User: The target is an ACB domain-containing protein from Ciliophora.

Target sequence: MTIEEKFNKALNFIKEPPKGHPPVELTNQQKLTFYALFQQAKQGQCKGSQPSRLKIIERAKYDAWKALGNLSKEDSMNKYITELTKIAPNWDLPQPKL

Starting nanobody, numbered sequentially along the chain: EVQLLESGGGLVQPGGSLRLSCAASGFTISDEYLSWVRQAPGKGPEWVSAIRTFNGYTDYADSVKGRFTISRDNSKNTLYLQMNSLRAEDTAVYYCAKDDIDKGQEYAYRGQGTLVTVSS

A model of the two together, with the target as the first chain:
């Protein structure tokens, strides 16, 4: 399985866990972490200016992504997978044969 | 349901201090984006301060920086604003606010506010 394939599997797991798996419940810190790593993996370094202080959530998202600096797209995918594995250790288990 | 109740406002002389409280119910404040906003008579709302309670990040408007401190007590489910060195221009109704992350709506919930009057 390529890193991209495993990363896409991780994305889909968070969005829609397989049948029989409980929903992945994330804290706000975890949501920021996954958002930032996803953006870095898809788009690379954070660009643009910091949002207004009035845009509290958008600013927090920008700050989390900006803090990743020049982390490579592949390293961002690996960190995303690592963070998901900490939260849901069984997420990547094979489907049972029926 | 989400509810926020501000208290602790009153009349104070310039240079005085007040501590505002915001009692929260219907959610736990320990994993939230919370803020204080104020509205002076005849003016639009002005952002004052924000806290990301899950990591302790705080921020302040330039007009209050160094004089106001946002904090919380998770065991009491309460947000605070300590206001020191008060000035006449701080006179306003103060609201605490919570965003709705799932709907992407900032300041989605607020209380009825508490009046702070700074006057000689």
């Amino acid at each position: 399985m390529t890193i991209e394939e495993k990363f896409n599997k991780a994305l889909n797991f968070i969005k829609e866990p397989p049948k029989g798996h409980p929903p992945v419940e994330l804290t706000n810190q975890q949501k920021l972490t996954f958002y930032a790593l996803f953006q870095q993996a898809k788009q690379g370094q954070c660009k643009g200016s910091q949002p207004s202080r009035l845009k509290i959530i958008e600013r927090a998202k920008y700050d989390a992504w900006k803090a990743l600096g020049n982390l490579s797209k592949e390293d961002s995918m690996n960190k995303y997978i690592t963070e998901l594995t900490k939260i849901a250790p069984n997420w990547d288990l094979p489907q049972p044969k029926l | 349901e989400v509810q926020l109740l501000e208290s602790g406002g009153g009349l104070v002389q310039p240079g005085g201090s007040l501590r505002l409280s915001c009692a929260a119910s219907g959610f736990t404040i320990s994993d939230e984006y919370l803020s204080w906003v104020r509205q002076a008579p005849g003016k639009g709302p002005e952002w004052v301060s924000a806290i990301r309670t899950f990591n302790g990040y705080t921020d302040y408007a330039d007009s209050v920086k160094g004089r106001f401190t946002i904090s919380r007590d998770n065991s009491k489910n309460t947000l605070y604003l300590q206001m020191n060195s008060l000035r006449a221009e701080d006179t306003a109704v103060y609201y605490c606010a919570k965003d709705d992350i799932d709907k992407g709506q900032e300041y989605a919930y607020r209380g009825q506010g508490t009046l702070v009057t700074v006057s000689s």

Advisor: All structures and binding effects discussed here are computed, not measured.

User: With the starting nanobody as the template, how would you describe the impact of Asp99Val/Glu106Trp on binding?

Advisor: Negative, most likely. In the template's CDR3, Asp99 rests against target Ile57, while Glu106 meets target Lys55 and hydrogen-bonds to the backbone of target Ile56. The mutant cannot be placed reliably. Two hydrophobic replacements may suit this partly charged patch poorly, but their effects cannot be separated.

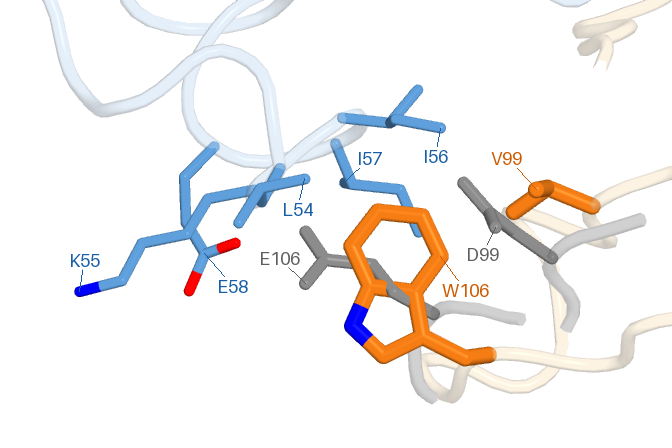
Asp99Val/Glu106Trp near target Lys55, Ile56 and Ile57, with old side chains gray, new ones orange and target residues blue. Dashes in these pictures mark polar contacts in a single prediction; the description keeps to bonds found in a majority of the models.

User: Is complex formation favoured or disfavoured by Arg52Tyr?

Advisor: Disfavoured, in the prediction. Arg52 in CDR2 lies against target Ala60 and forms a salt bridge with target Asp63, despite the positive target Arg59 nearby. Tyrosine cannot supply that bridge, which may be why the mutant has no dependable pose.

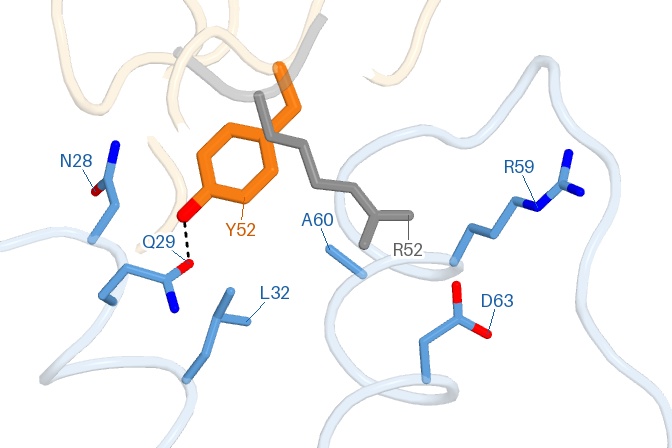
Arg52Tyr with target Arg59, Ala60 and Asp63.

User: Imagine a binder differing from the template only by Arg52Lys/Asp102Tyr. How would its affinity compare?

Advisor: Lower affinity is predicted, and its placement is uncertain. Lysine keeps the charge facing target Asp63, though with less reach and fewer hydrogen-bond donors. Asp102 in CDR3, which only grazes target Lys31, becomes neutral and bulky. Either mutation could be responsible.

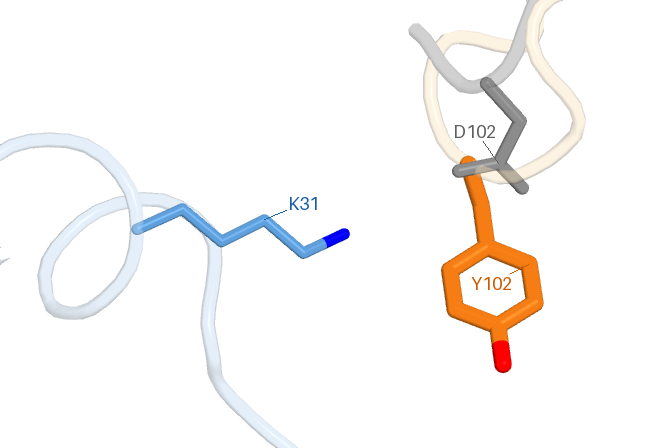
Asp102Tyr near target Lys31, with the mutant laid onto the template's pose.

User: What is the impact of Asp102Tyr alone?

Advisor: Negative, most likely, again without a reliable pose. This mutation is harmful by itself, so the effect of Arg52Lys remains unknown. The faint contact explains little, although binder Asp102 may attract target Lys31 at a distance.

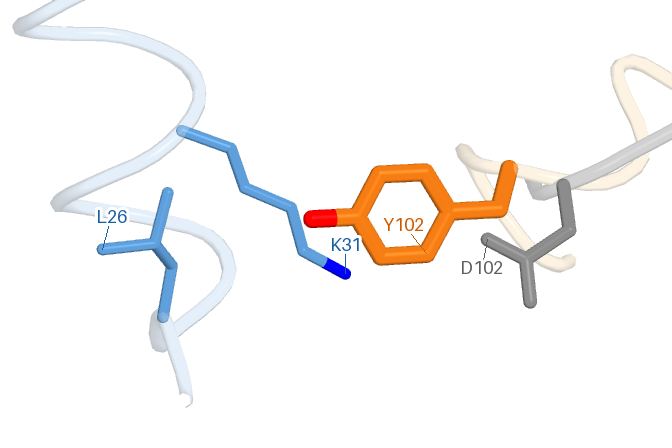
Asp102Tyr with target Leu26 and Lys31.

User: Does Tyr107Pro/Ala108Asp favour or disfavour the complex?

Advisor: Neither; predicted formation is about the same, and the template stays. In CDR3, Tyr107 touches target Ile56 and hydrogen-bonds to the backbone of target Leu54. Proline makes no lasting contact, nor does either residue at 108. Binder Glu106 also lets go of target Lys55 and Ile56, while binder Ile101 gains target Leu32 and Lys61, so the changes may cancel.

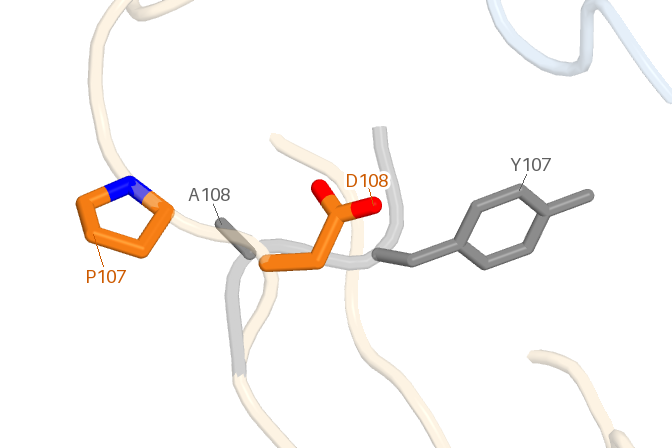
Tyr107Pro/Ala108Asp, with the template laid onto the new pose and no target residue close enough to draw.

User: How would affinity compare with only Ile101Tyr changed?

Advisor: Higher affinity is predicted, and this mutant becomes the template. Ile101 in CDR3 contacts target Ile57; tyrosine keeps that contact and also reaches target Lys31 and Lys61. Its ring plausibly suits the lysines' hydrocarbon stems, while its hydroxyl tolerates their polar surroundings.

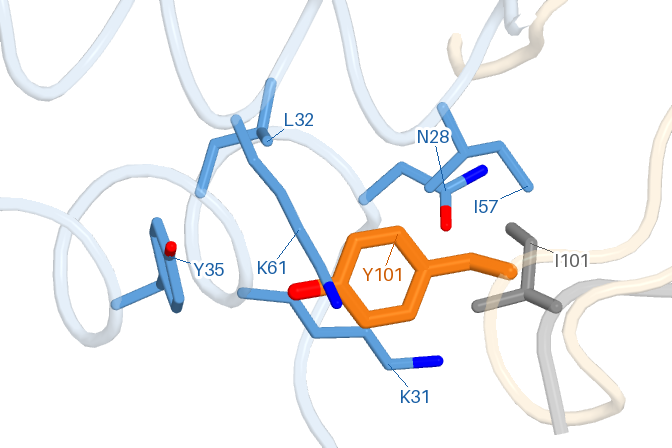
Ile101Tyr among target Lys31, Leu32, Ile57 and Lys61.

User: How does Arg52Tyr affect binding on this template?

Advisor: Very negatively, most likely. Binder Arg52 still pairs with target Asp63 and leans on target Ala60, and no convincing complex emerges with tyrosine there. Binder Tyr101 apparently cannot compensate.

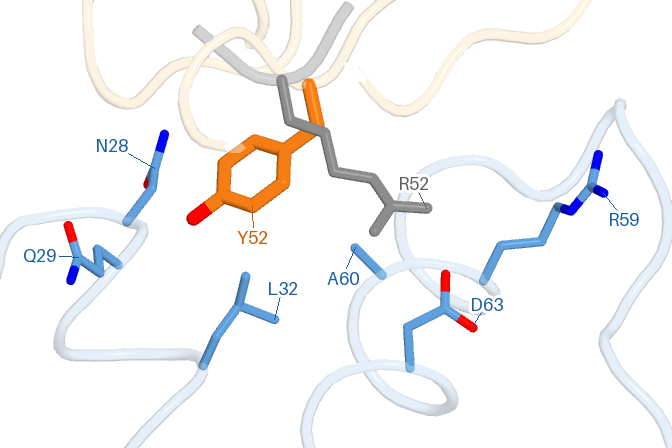
Arg52Tyr beside target Arg59, Ala60 and Asp63.

User: Is complex formation favoured by Tyr57Lys?

Advisor: It is predicted to be essentially unaffected, so the mutation is not kept. Tyr57 in CDR2 brushes target Arg59, and lysine just skims target Asp63, suggesting a peripheral position. The salt bridge from binder Asp59 to target Arg53 and the hydrogen bond from binder Glu106 to target Ile56 disappear without evident net cost.

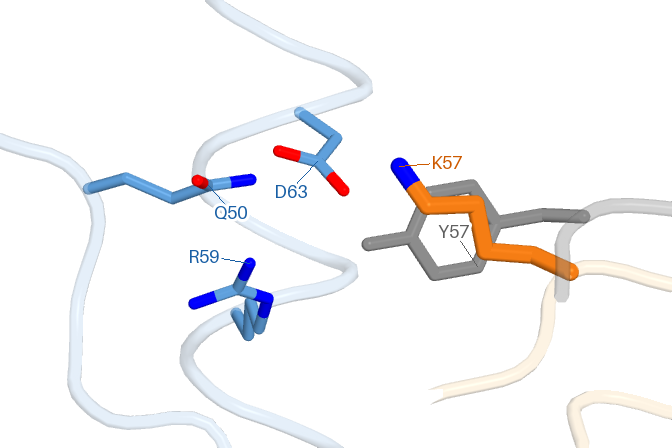
Tyr57Lys with target Gln50, Arg59 and Asp63.

User: Suppose the only difference is Asp31Asn. How would affinity compare?

Advisor: It is expected to be lower. Asp31 in CDR1 sits against target Thr27 and Asn28, with hydrogen bonds to Asn28 involving each partner's backbone. The mutant has no trustworthy pose. Asparagine is nearly the same size, so the lost charge or the exchange of an acceptor for a donor probably matters.

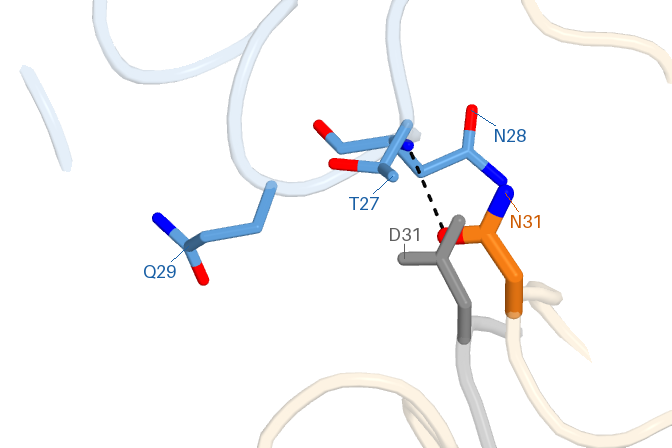
Asp31Asn with target Thr27, Asn28 and Gln29.

User: How would you describe the impact of Phe54Thr?

Advisor: Strongly negative, most likely. Phe54 in CDR2 covers Asn28, Gln29 and Leu32 on a target helix. Small, polar threonine presumably cannot span that surface, though the mutant's placement is too uncertain to show its contacts.

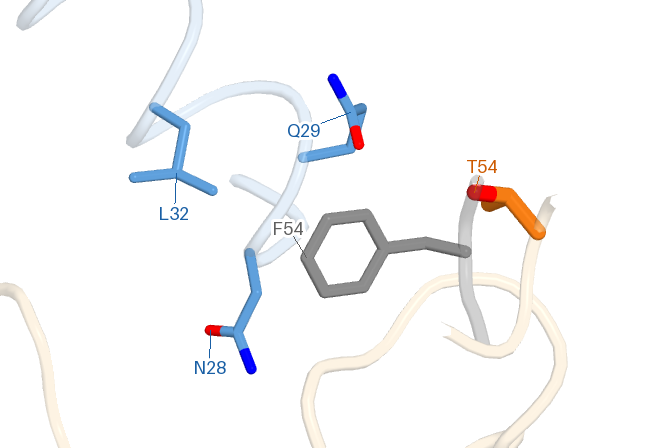
Phe54Thr with target Asn28, Gln29 and Leu32.

User: Is the complex favoured or disfavoured by Gln105Asp/Tyr107Pro?

Advisor: Strongly favoured, by prediction, and both CDR3 mutations enter the template. Gln105 has no stable contact, whereas Asp105 settles against target Lys55, albeit near the like-charged target Glu58. Tyr107 only brushes target Leu54 and Ile56 here, and proline makes no persistent contact.

Elsewhere, binder Asp31 gains a hydrogen bond to target Asn28, and binder Tyr101 reaches target Leu32. Binder Tyr60 and Asp62 lose their backbone hydrogen bond and salt bridge, respectively, to target Arg53, and binder Glu106 leaves target Lys55. Proline may stiffen the loop while aspartate complements the lysine, but neither mutation can be credited alone.

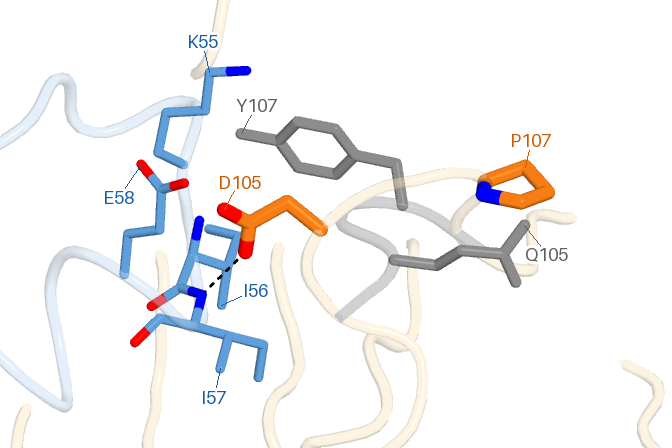
Gln105Asp/Tyr107Pro near target Lys55, Ile56 and Glu58, with the previous template laid onto the new pose.

User: Imagine this template with Arg52Tyr. How would its affinity compare?

Advisor: Much lower affinity is predicted. Arginine's contacts with target Ala60 and Asp63 again give way to an unresolved pose. The same direction on different templates suggests that an aromatic ring cannot stand in for this charge pair.

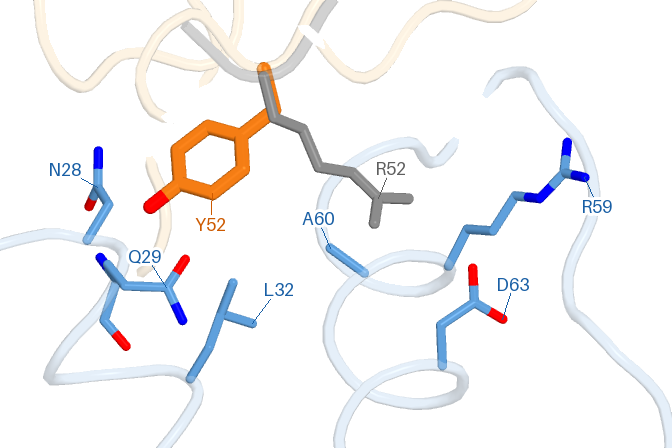
Arg52Tyr near target Arg59, Ala60 and Asp63.

User: What impact does Asp105Tyr have on binding?

Advisor: A negative one, most likely. Tyrosine lies against target Glu58 instead of Lys55, and binder Tyr101 loses target Leu32. Although the like-charge pairing is gone, the bulky ring may shift CDR3 into a poorer fit.

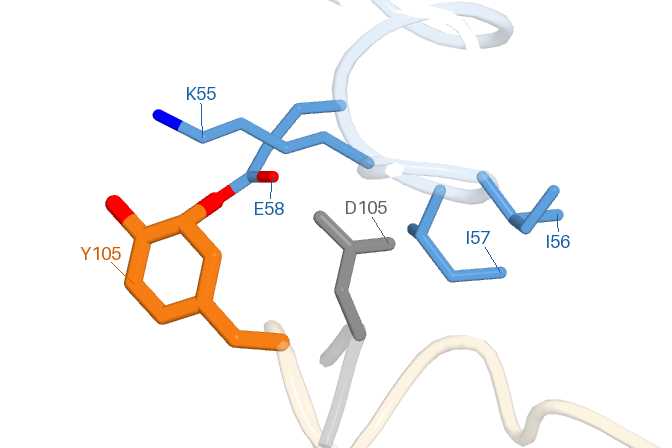
Asp105Tyr with target Lys55 and Glu58.

User: Does Asp59Asn/Asp105Tyr favour or disfavour complex formation?

Advisor: It is predicted to disfavour it strongly. In the template, Asp59 in CDR2 forms salt bridges with target Arg53 and Arg59, and binder Asp105 meets target Lys55. The mutant cannot be positioned with confidence. It fares worse than Asp105Tyr alone, suggesting an added cost from neutralising the acid that pairs with those arginines.

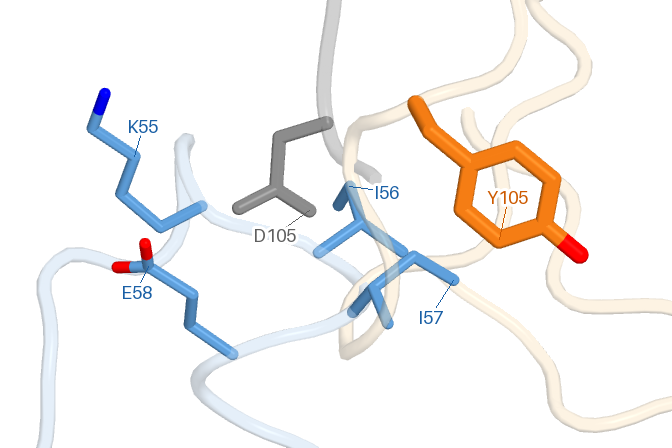
Asp105Tyr near target Lys55 and Glu58, with the mutant laid onto the template's pose.

User: If only Tyr33Phe differs from the template, how does affinity compare?

Advisor: Predicted affinity is higher, and this becomes the template. Tyr33 in CDR1 contacts target Asn28, Ile56, Ile57 and Ala60. Phenylalanine keeps them all and adds target Leu32, although binder Asp31 loses a hydrogen bond to target Asn28. Removing the hydroxyl probably suits this largely hydrophobic patch.

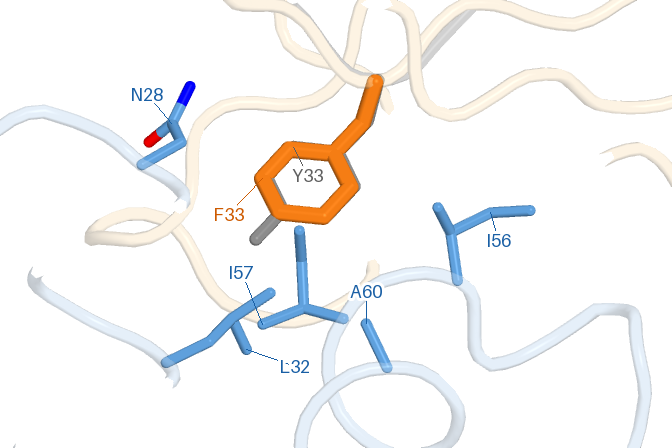
Tyr33Phe among target Asn28, Leu32, Ile56, Ile57 and Ala60.

User: How would you describe the impact of Tyr57Phe?

Advisor: Negligible, most likely, so tyrosine stays. Binder Tyr57 makes only glancing contact with target Gln50, Arg59 and Asp63, and phenylalanine retains just the last. At this edge of the interface, the hydroxyl seems to matter little.

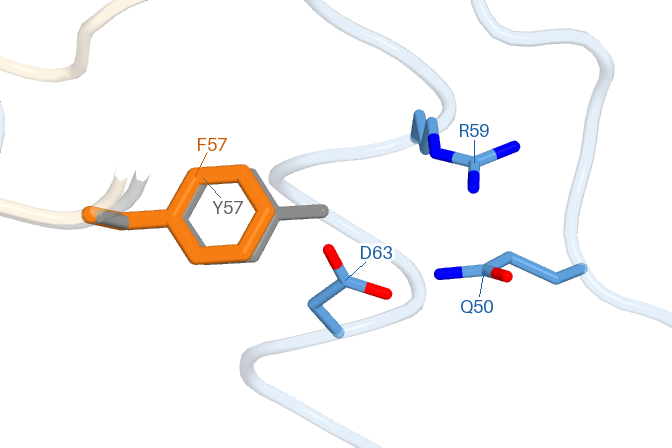
Tyr57Phe with target Gln50, Arg59 and Asp63.

User: Is complex formation favoured or disfavoured by Asp105Lys?

Advisor: Neither, in the prediction, and the template is unchanged. Binder Asp105 here touches target Lys55 and Glu58 and hydrogen-bonds to the latter's backbone, while lysine holds no steady contact. Those interactions thus seem dispensable, or are offset by repulsion from target Glu58. Tyrosine's earlier penalty probably reflects its shape more than the missing acid.

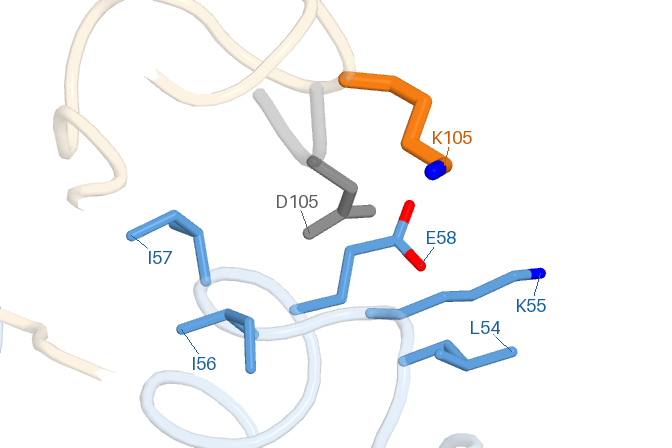
Asp105Lys with target Lys55, Ile56, Ile57 and Glu58.

User: Which design is best overall?

Advisor: The one carrying Tyr33Phe/Ile101Tyr/Gln105Asp/Tyr107Pro. It is predicted to bind far better than the starting nanobody, and its interface is modelled with confidence.

Final sequence: EVQLLESGGGLVQPGGSLRLSCAASGFTISDEFLSWVRQAPGKGPEWVSAIRTFNGYTDYADSVKGRFTISRDNSKNTLYLQMNSLRAEDTAVYYCAKDDYDKGDEPAYRGQGTLVTVSS

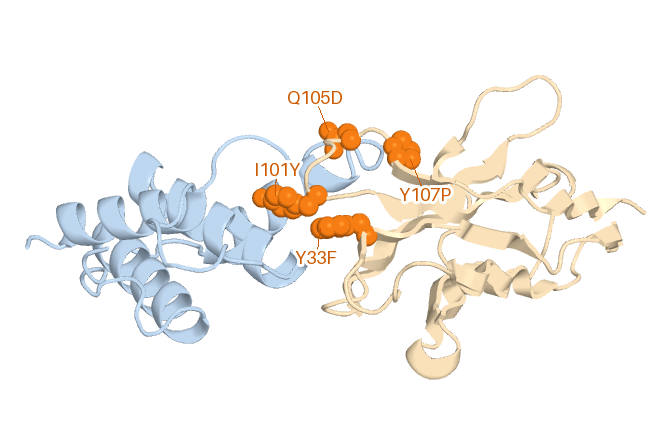
The whole final complex, with the target pale blue, the binder pale orange and side chains that differ from the start as orange spheres.

User: What does this target want from a binder?

Advisor: The predictions favour aromatic side chains gathered around target Leu32. Binder Phe33 reaches the hydrophobic patch of target Ile56, Ile57 and Ala60, binder Phe54 covers the helix at target Asn28 and Gln29, and binder Tyr101 lies against target Lys31 and Lys61.

Around these, they favour matched charges and hydrogen bonds: binder Arg52 with target Asp63, binder Asp59 with target Arg53 and Arg59, binder Asp31 with target Asn28, and binder Asp102 with target Lys31, a salt bridge in the final model. Framework Trp47 also rests on target Arg53 and Leu54, though no mutant tests it. In CDR3, Asp105 and Pro107 are favoured as a pair, yet lysine serves about as well at 105. Binder position 57 accepts tyrosine, phenylalanine or lysine.

The predictions argue against tyrosine at binder positions 52, 102 or 105, shrinking Phe54 to threonine, neutralising Asp31 or probably Asp59, and making Asp99 and Glu106 hydrophobic together.